Fitting a nanobody to a fungal protein's oily patch

Oily side chains favor burial, but their polar neighbors give up water reluctantly unless offered another partner. The site on this target, a Zn(2)-C6 fungal-type domain-containing protein from Agaricomycetes incertae sedis, posed both problems, mixing leucines, valines and phenylalanines with threonines and asparagines. All structures and binding outcomes here were computed rather than measured.

The target sequence: MLGYVGYDPRLEEVIVAHQGTDTSKLLPLLTDGDIILEPLNRKLFPGLDWRIAVHSGFAGTQARSAPGVLAAVQKAITKHKAKKVTVTGHSLGAAIGLLDAVFLPLHIPNITTRFVGYGLPRVGNQHFADHVDAAAALAVTHISNKKDVVPILPGRFLGFHHPSGEVHIDEPGAWLACPGQDNPSAKCTVGDVRNVFVGNGTDHDGPYDGIEMGCSS

The starting nanobody: QVQLQESGGGLVQAGGSLRLSCAASGRTSSIFIMGWFRQAPGTEREFVAAILWGFGETYYADSVKGRFTISIDKAKNTVYLQMNSLKPEDTAVYYCAAKDFRGRNFEFDYWGQGTQVTVSS

Structure prediction before any mutation:
């Protein structure tokens, strides 16, 4: 997973952006028989509730980049005297980004983190989602587009849950606030995409406010 | 390119059972959903069942719920349809289908040639 850490002087924030990824790398993680919730790494996520568990593939991927991301963010914060970090990503990058957004405040004191994810799959269990919602230093927005199937995977029957903060784009292109976790309204992803059969994987790439993510091919 | 080959069709008495198999070959790594459809003479092809490739989240048409079971053996790249309590109205050509993640909405991208199931009264 390729990432970028920089500073935006207009926002006065450090930006952590995870590049879009080929869905061929994401799809096996969401559909294979090895979908496993595993406890968080205690070195990367010190002091969190032991019942918190996340997708093992997402955890492993985040763990590989975590030291580099932390070092780059710490350097940028020190250089620019920043107190705010925005983490963004699409698809697998959104999943890794959410984990980074939880991870960074645990290692860098006195920062606030905003996460904006596009096409975010479910990352962890109920305890993870509740932790994200309760974390005072973290604000989460995750955008689900039309009939995209990725945001409804892995399924809730496997113990996976979204945090609050969903914004759903309907077929006309309106951006609708979806209060709570896994909102079942027909205007939100869970109700709009009742099962993967009625979903549309091409919506995963966008458009998001007129912009397509990833390569069209 | 994904190739699908059905087997297991045949003639069976009402109330009986039959198991269809569909072997997938080629570039199977992009397969997201496997499904079964059926078409009786003079009718449109209708959805029967679908399964996520890998894990067992399943979907069934109302007309077959409780009687048919879709399952997979990923090591053999094979999807199965176990059909129990068969009725004459289940008579049709049954098609195996596969959906690529980037396939168009409500469409399956690859289709088998079909296997005939005939349920006699």
């Amino acid at each position: 997973m390729l990432g970028y850490v920089g500073y935006d002087p207009r926002l006065e924030e450090v930006i952590v952006a995870h590049q879009g990824t080929d869905t061929s790398k994401l799809l096996p993680l969401l559909t294979d028989g090895d979908i496993i919730l595993e406890p968080l790494n205690r070195k990367l996520f010190p002091g969190l509730d032991w019942r918190i568990a996340v997708h093992s593939g997402f955890a492993g991927t985040q763990a590989r980049s975590a030291p580099g991301v932390l070092a780059a963010v710490q350097k940028a914060i020190t250089k620019h005297k920043a107190k705010k970090v925005t983490v963004t990503g699409h698809s697998l990058g959104a999943a890794i980004g959410l984990l980074d957004a939880v991870f960074l405040p645990l290692h860098i004191p006195n920062i606030t983190t905003r996460f904006v994810g596009y096409g975010l799959p479910r990352v962890g269990n109920q305890h993870f989602a509740d932790h994200v919602d309760a974390a005072a230093a973290l604000a989460v927005t995750h955008i689900s587009n039309k009939k995209d199937v990725v945001p409804i995977l892995p399924g809730r029957f496997l113990g996976f849950h979204h945090p609050s903060g969903e914004v759903h784009i309907d077929e006309p292109g309106a951006w609708l606030a979806c209060p709570g976790q896994d909102n079942p309204s027909a205007k939100c992803t869970v109700g709009d995409v009742r099962n993967v059969f009625v979903g549309n994987g091409t919506d995963h790439d966008g458009p998001y406010d007129g912009i397509e993510m990833g390569c069209s091919s | 390119q994904v190739q699908l080959q059905e087997s297991g069709g045949g003639l069976v008495q009402a109330g009986g059972s039959l198991r269809l198999s569909c072997a997938a070959s080629g570039r199977t790594s992009s397969i997201f959903i496997m499904g079964w459809f059926r078409q009786a003479p003079g009718t449109e092809r209708e959805f029967v069942a679908a399964i996520l490739w890998g894990f067992g989240e399943t979907y069934y048409a109302d007309s077959v719920k409780g009687r048919f079971t879709i399952s997979i053996d990923k090591a053999k790249n094979t999807v199965y349809l176990q059909m129990n309590s068969l009725k004459p109205e289940d008579t049709a050509v049954y098609y195996c289908a596969a959906k690529d993640f980037r396939g168009r909405n409500f469409e399956f991208d690859y289709w088998g040639q079909g296997t005939q199931v005939t349920v006699s009264s």

Numbering runs sequentially along each chain, not by an antibody scheme. Every swap was made in the nanobody, whose binding loops are CDR1, CDR2 and CDR3.

Round 1 tried F32G in CDR1, where the phenylalanine lay against target L27, T31, V149, L153 and V196. The variant's predicted binding underperformed the starting design, which remained the running best. No reliable pose emerged, plausibly because glycine left that mostly oily surface uncovered and loosened the loop.

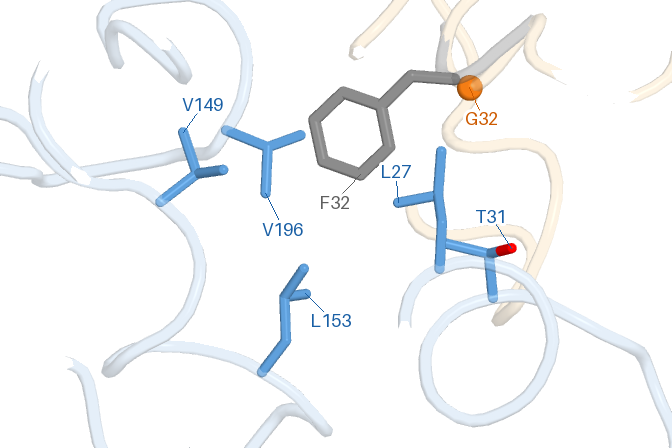
F32G laid onto the earlier pose, with the old side chain gray, the new residue orange, and target L27, T31, V149, L153 and V196 blue. Here and below, any dashes link polar atoms that lie close in one sampled model; only those that persist from model to model count as bonds in the text.

Round 2 made Y59L in CDR2, replacing a tyrosine that touched target N195. Predicted recognition improved, and this variant became the running best. The leucine rested on target F197 instead, suggesting that hydrocarbon against an aromatic ring was a better match than tyrosine against a polar amide.

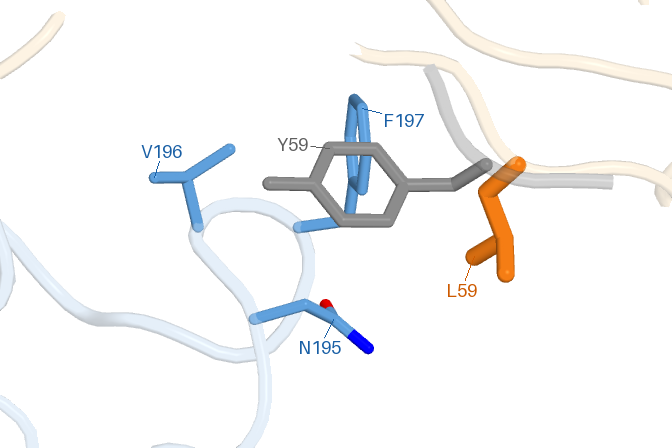
Y59L beside target N195, V196 and F197.

Round 3 tested F101V in CDR3, whose ring sat among target T23, L27, V149, V150, G201 and H204. Our model estimated that the swap greatly diminished binding, and it was dropped. The variant could not be placed with confidence; valine was probably too short to fill the ring's space.

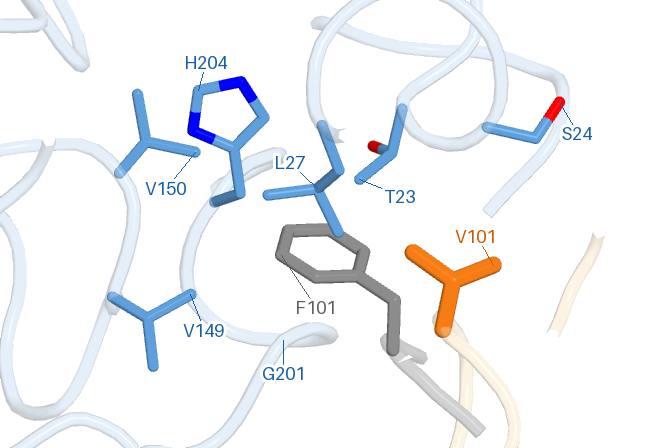
F101V with target T23, L27, V149 and H204.

Round 4 reversed a CDR3 charge with E107K, at a glutamate lacking steady target contact. The swap seemed to leave predicted affinity about where it was, and was not kept. Lysine found no partner either, which likely explains the indifference.

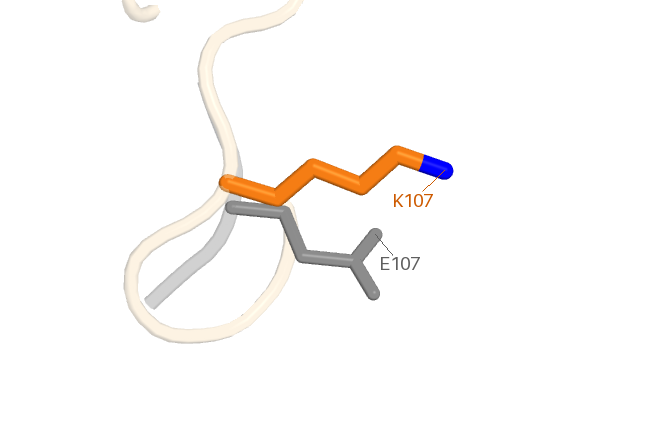
E107K, with no target residue close enough to draw.

Round 5 introduced F106V, at a CDR3 ring leaning on target V198. The modelled complex bound about as tightly as the running best, which stayed. Valine lost the contact, while binder W53 and F55 gained backbone hydrogen bonds with target T31, perhaps compensating.

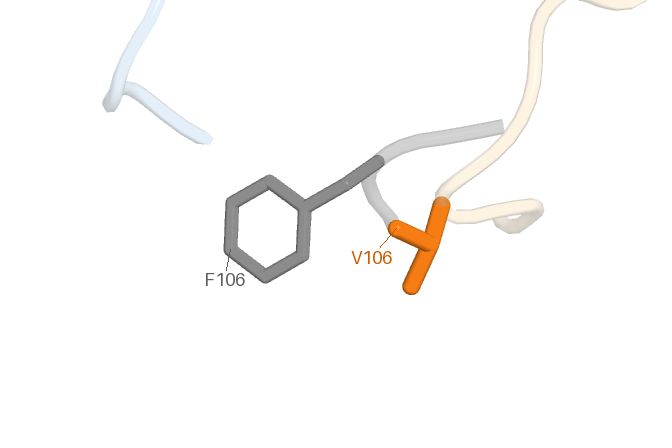
F106V, with the old binder laid onto the new pose and no target residue near enough to draw.

Round 6 tried F55L in CDR2, where the ring lay along target T31, D32, G33 and I35. The swap did not appreciably alter predicted binding and was set aside. Leucine still touched T31 and I35 and formed a backbone-to-backbone hydrogen bond with T31, so a smaller oily group apparently sufficed.

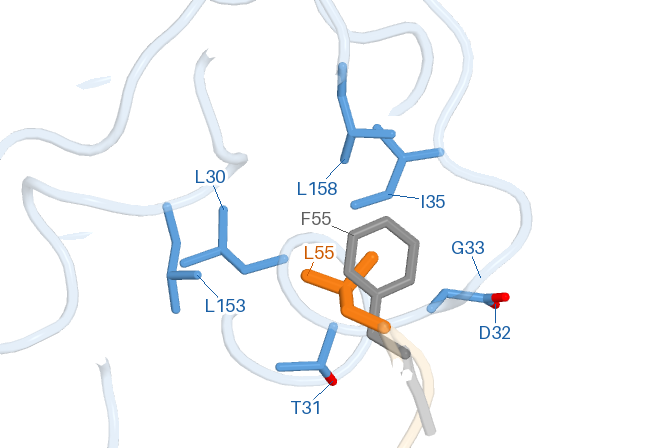
F55L near target T31, D32, G33 and I35.

Round 7 combined F55Y, L59Y and F101L. The old residues touched the target's T31 to I35 stretch, F197, and the patch around L27 and V149, respectively. Predicted binding underperformed the running best, and the combination was dropped. No dependable pose emerged. Undoing round 2 may have contributed, but the effects could not be separated.

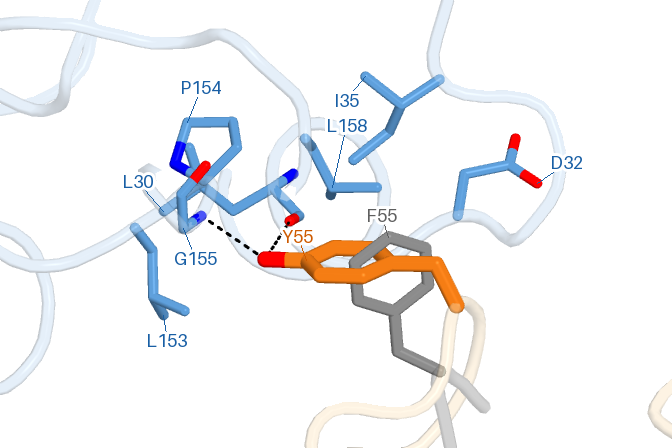
F55Y near target D32, I35, L153 and L158.

Round 8 made R102K in CDR3. The arginine touched target T23, made a backbone hydrogen bond to T202 and formed a salt bridge with D205. Computed recognition roughly equalled the running best, so arginine stayed. Lysine retained only the salt bridge, while binder F55 gained a backbone bond with target T31; together these may have been enough.

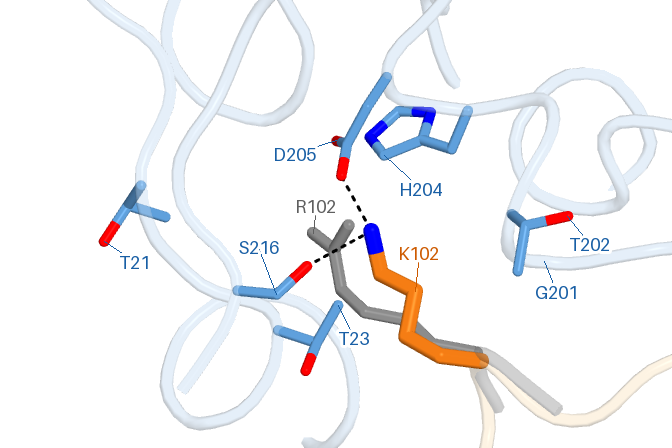
R102K with target T23, T202 and D205.

Round 9 tested F101M, again replacing the ring between target L27, V149 and H204. Our model estimated a steep loss of binding, and the swap was discarded. The pose was uncertain, but flexible methionine's oiliness alone apparently could not replace the ring in this design.

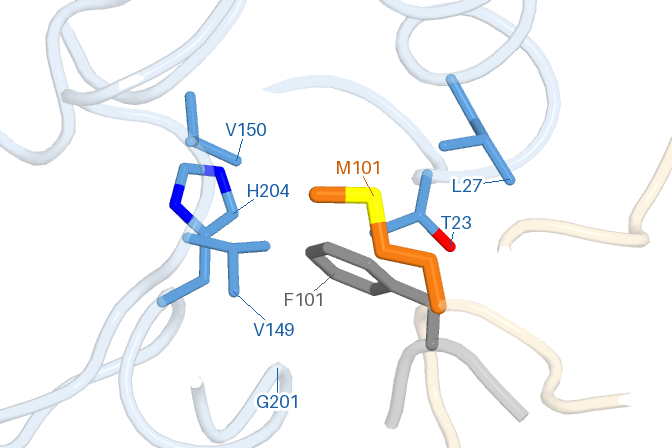
F101M among target L27, V149, V150 and H204.

Round 10 tried T58S, at a CDR2 threonine that only grazed target F197. Expected affinity seemed to stay where it was, and threonine was retained. Serine grazed the same ring and contacts shifted elsewhere, suggesting that the missing methyl group mattered little overall.

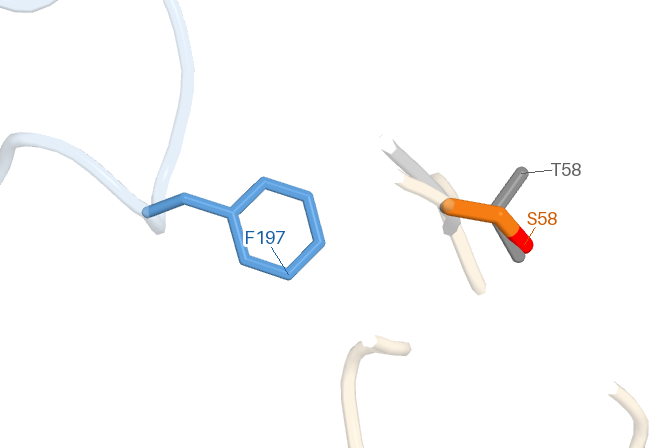
T58S beside target F197.

Round 11 made F101S, exchanging the ring on target L27, V149 and V150 for a small polar group. The complex was predicted to bind far less tightly than the running best, which stood. No trustworthy pose emerged, and serine probably offered too little to cover those oily residues.

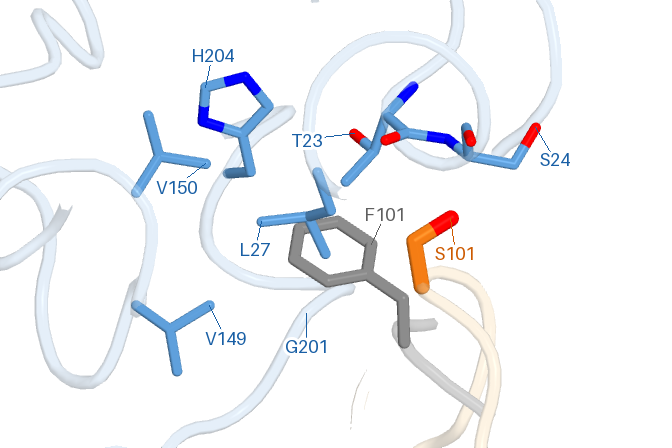
F101S with target T23, L27, V149 and V150.

Round 12 joined I51N, F101S and F106L. Binder I51, in CDR2, brushed target F197, while F101 covered the target's L27 patch and F106 met its V198. Together the swaps sharply reduced predicted binding and were dropped. The pose was unresolved. F101S alone had done similar damage, so little could be learned about its companions.

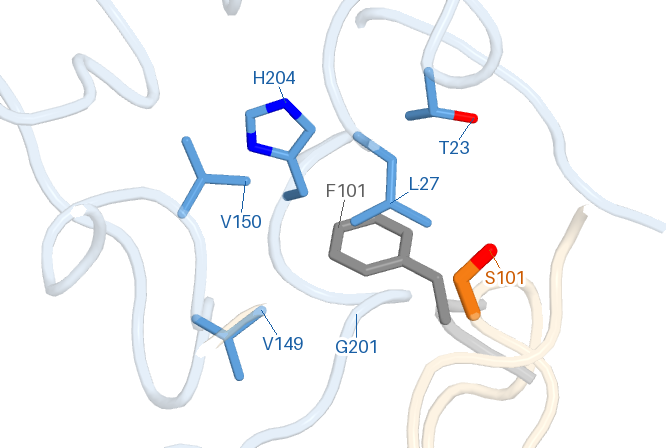
F101S laid onto the earlier pose, near target L27, V149 and H204.

Round 13 combined S29F, F55Y and F101L. Binder S29, in CDR1, had no lasting target contact, F55 lay along the target's T31 to I35 stretch, and F101 covered its L27 patch. Predicted binding far outperformed the running best, and all three swaps were carried forward.

Binder Y55 touched target T31, I35, F157 and L158, with a backbone-to-backbone hydrogen bond to T31, while L101 touched only target L27. Binder I31 picked up target L27 and P28, binder F32 let go of L27, T31 and V149, and R102 paired backbones with target T202. The nanobody seemed to have reseated itself, perhaps easing its need for a ring at 101.

This variant differed from round 7's only in having F29 and L59, so the fate of F55Y and F101L depended on their company. F29 made no steady target contact, leaving its role unexplained, and no single swap could take the credit.

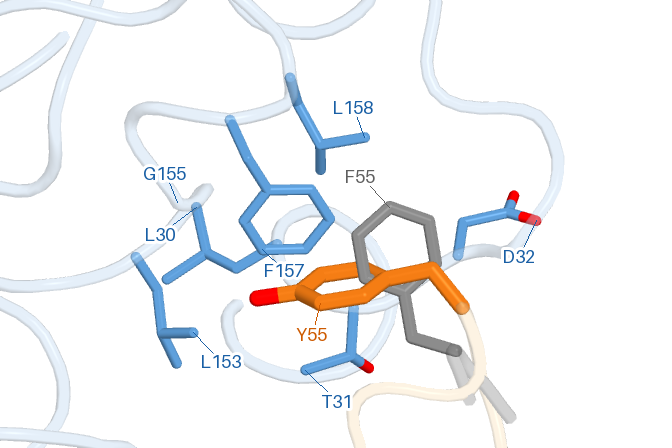
F55Y with target T31, L153, F157 and L158.

Round 14 tried R104Q, at a CDR3 arginine resting on target N200. Predicted recognition was about equal to that of the running best, which was retained. Glutamine kept the contact, suggesting that it did not depend on charge.

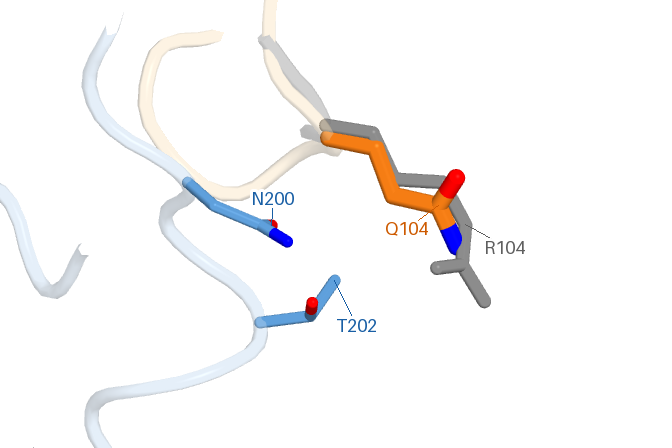
R104Q near target N200 and T202.

Round 15 added a hydroxyl with F108Y, at a CDR3 ring without steady target contact. Our model estimated that it boosted binding, making this the running best. Tyrosine made no steady contact either, though binder N105 moved from target V198 to N200. An indirect effect on loop shape was possible, but the contacts did not establish a cause.

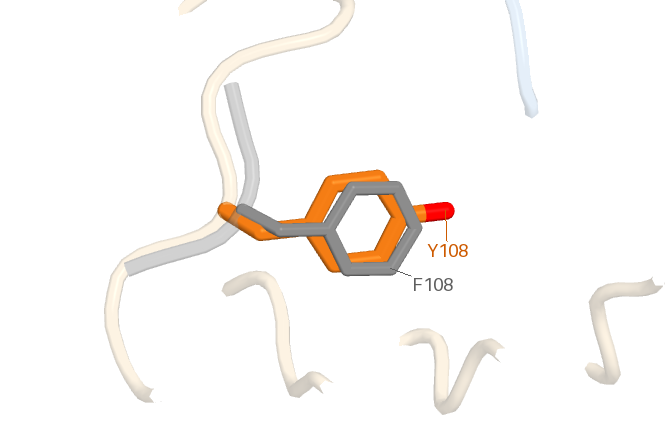
F108Y, with no target residue within drawing range.

Round 16 made F106K, putting a charge in place of the ring on target V198. The modelled complex bound about as tightly as the running best, and phenylalanine stayed. Lysine had no steady partner, but binder L101 reached target V196, and G103 and R104 engaged target T202. As in round 5, adjustments elsewhere may have offset the loss.

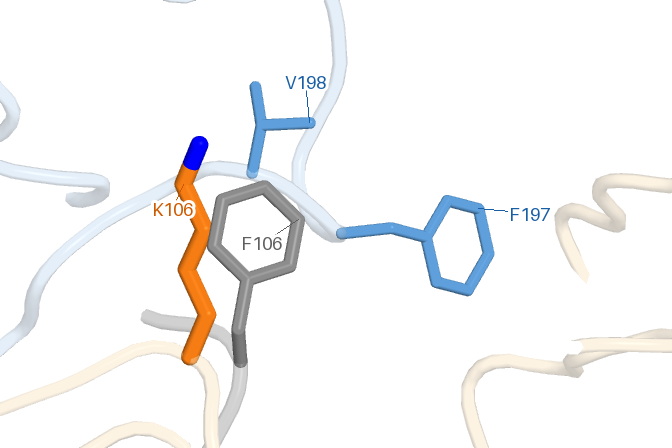
F106K beside target F197 and V198.

The best design overall came from round 15. It carried S29F, F55Y, Y59L, F101L and F108Y, and was predicted to bind far better than the start, with a confidently modelled interface.

Its sequence: QVQLQESGGGLVQAGGSLRLSCAASGRTFSIFIMGWFRQAPGTEREFVAAILWGYGETLYADSVKGRFTISIDKAKNTVYLQMNSLKPEDTAVYYCAAKDLRGRNFEYDYWGQGTQVTVSS

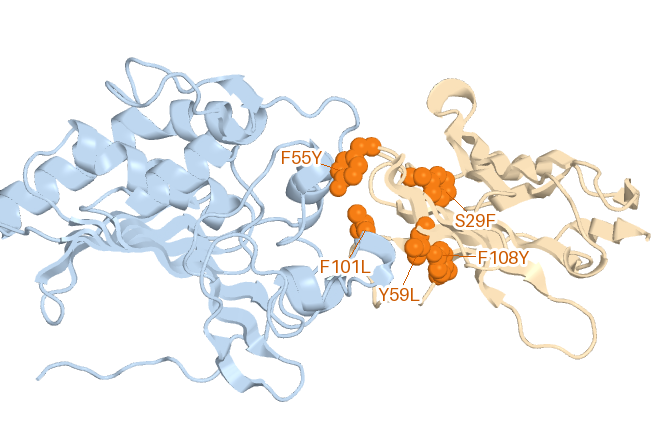
The whole final complex, with the target pale blue, the binder pale orange and side chains that differ from the start as orange spheres.

The predictions favor a binder that covers this target's oily residues and hydrogen-bonds to the backbone beside them. Binder I33, A50, E57 and L59 surround target F197, with leucine preferred over tyrosine at 59. Aliphatic I31 and L101 cover target L27, L52 meets target T31 and V196, and an aromatic side chain at 55 spans target I35, F157 and L158, although leucine was tolerated there earlier. The backbones of binder Y55, R102 and G103 pair with those of target T31, T202 and G201, respectively.

The predictions also favor tyrosine at binder position 108 and keeping F29, Y55, L59 and L101 together, while the single swaps tried at 58, 102, 104, 106 and 107 made little difference. They argue against glycine at 32 and valine, methionine or serine at 101, at least where those positions are the main cover for the target's L27 and V149 patch.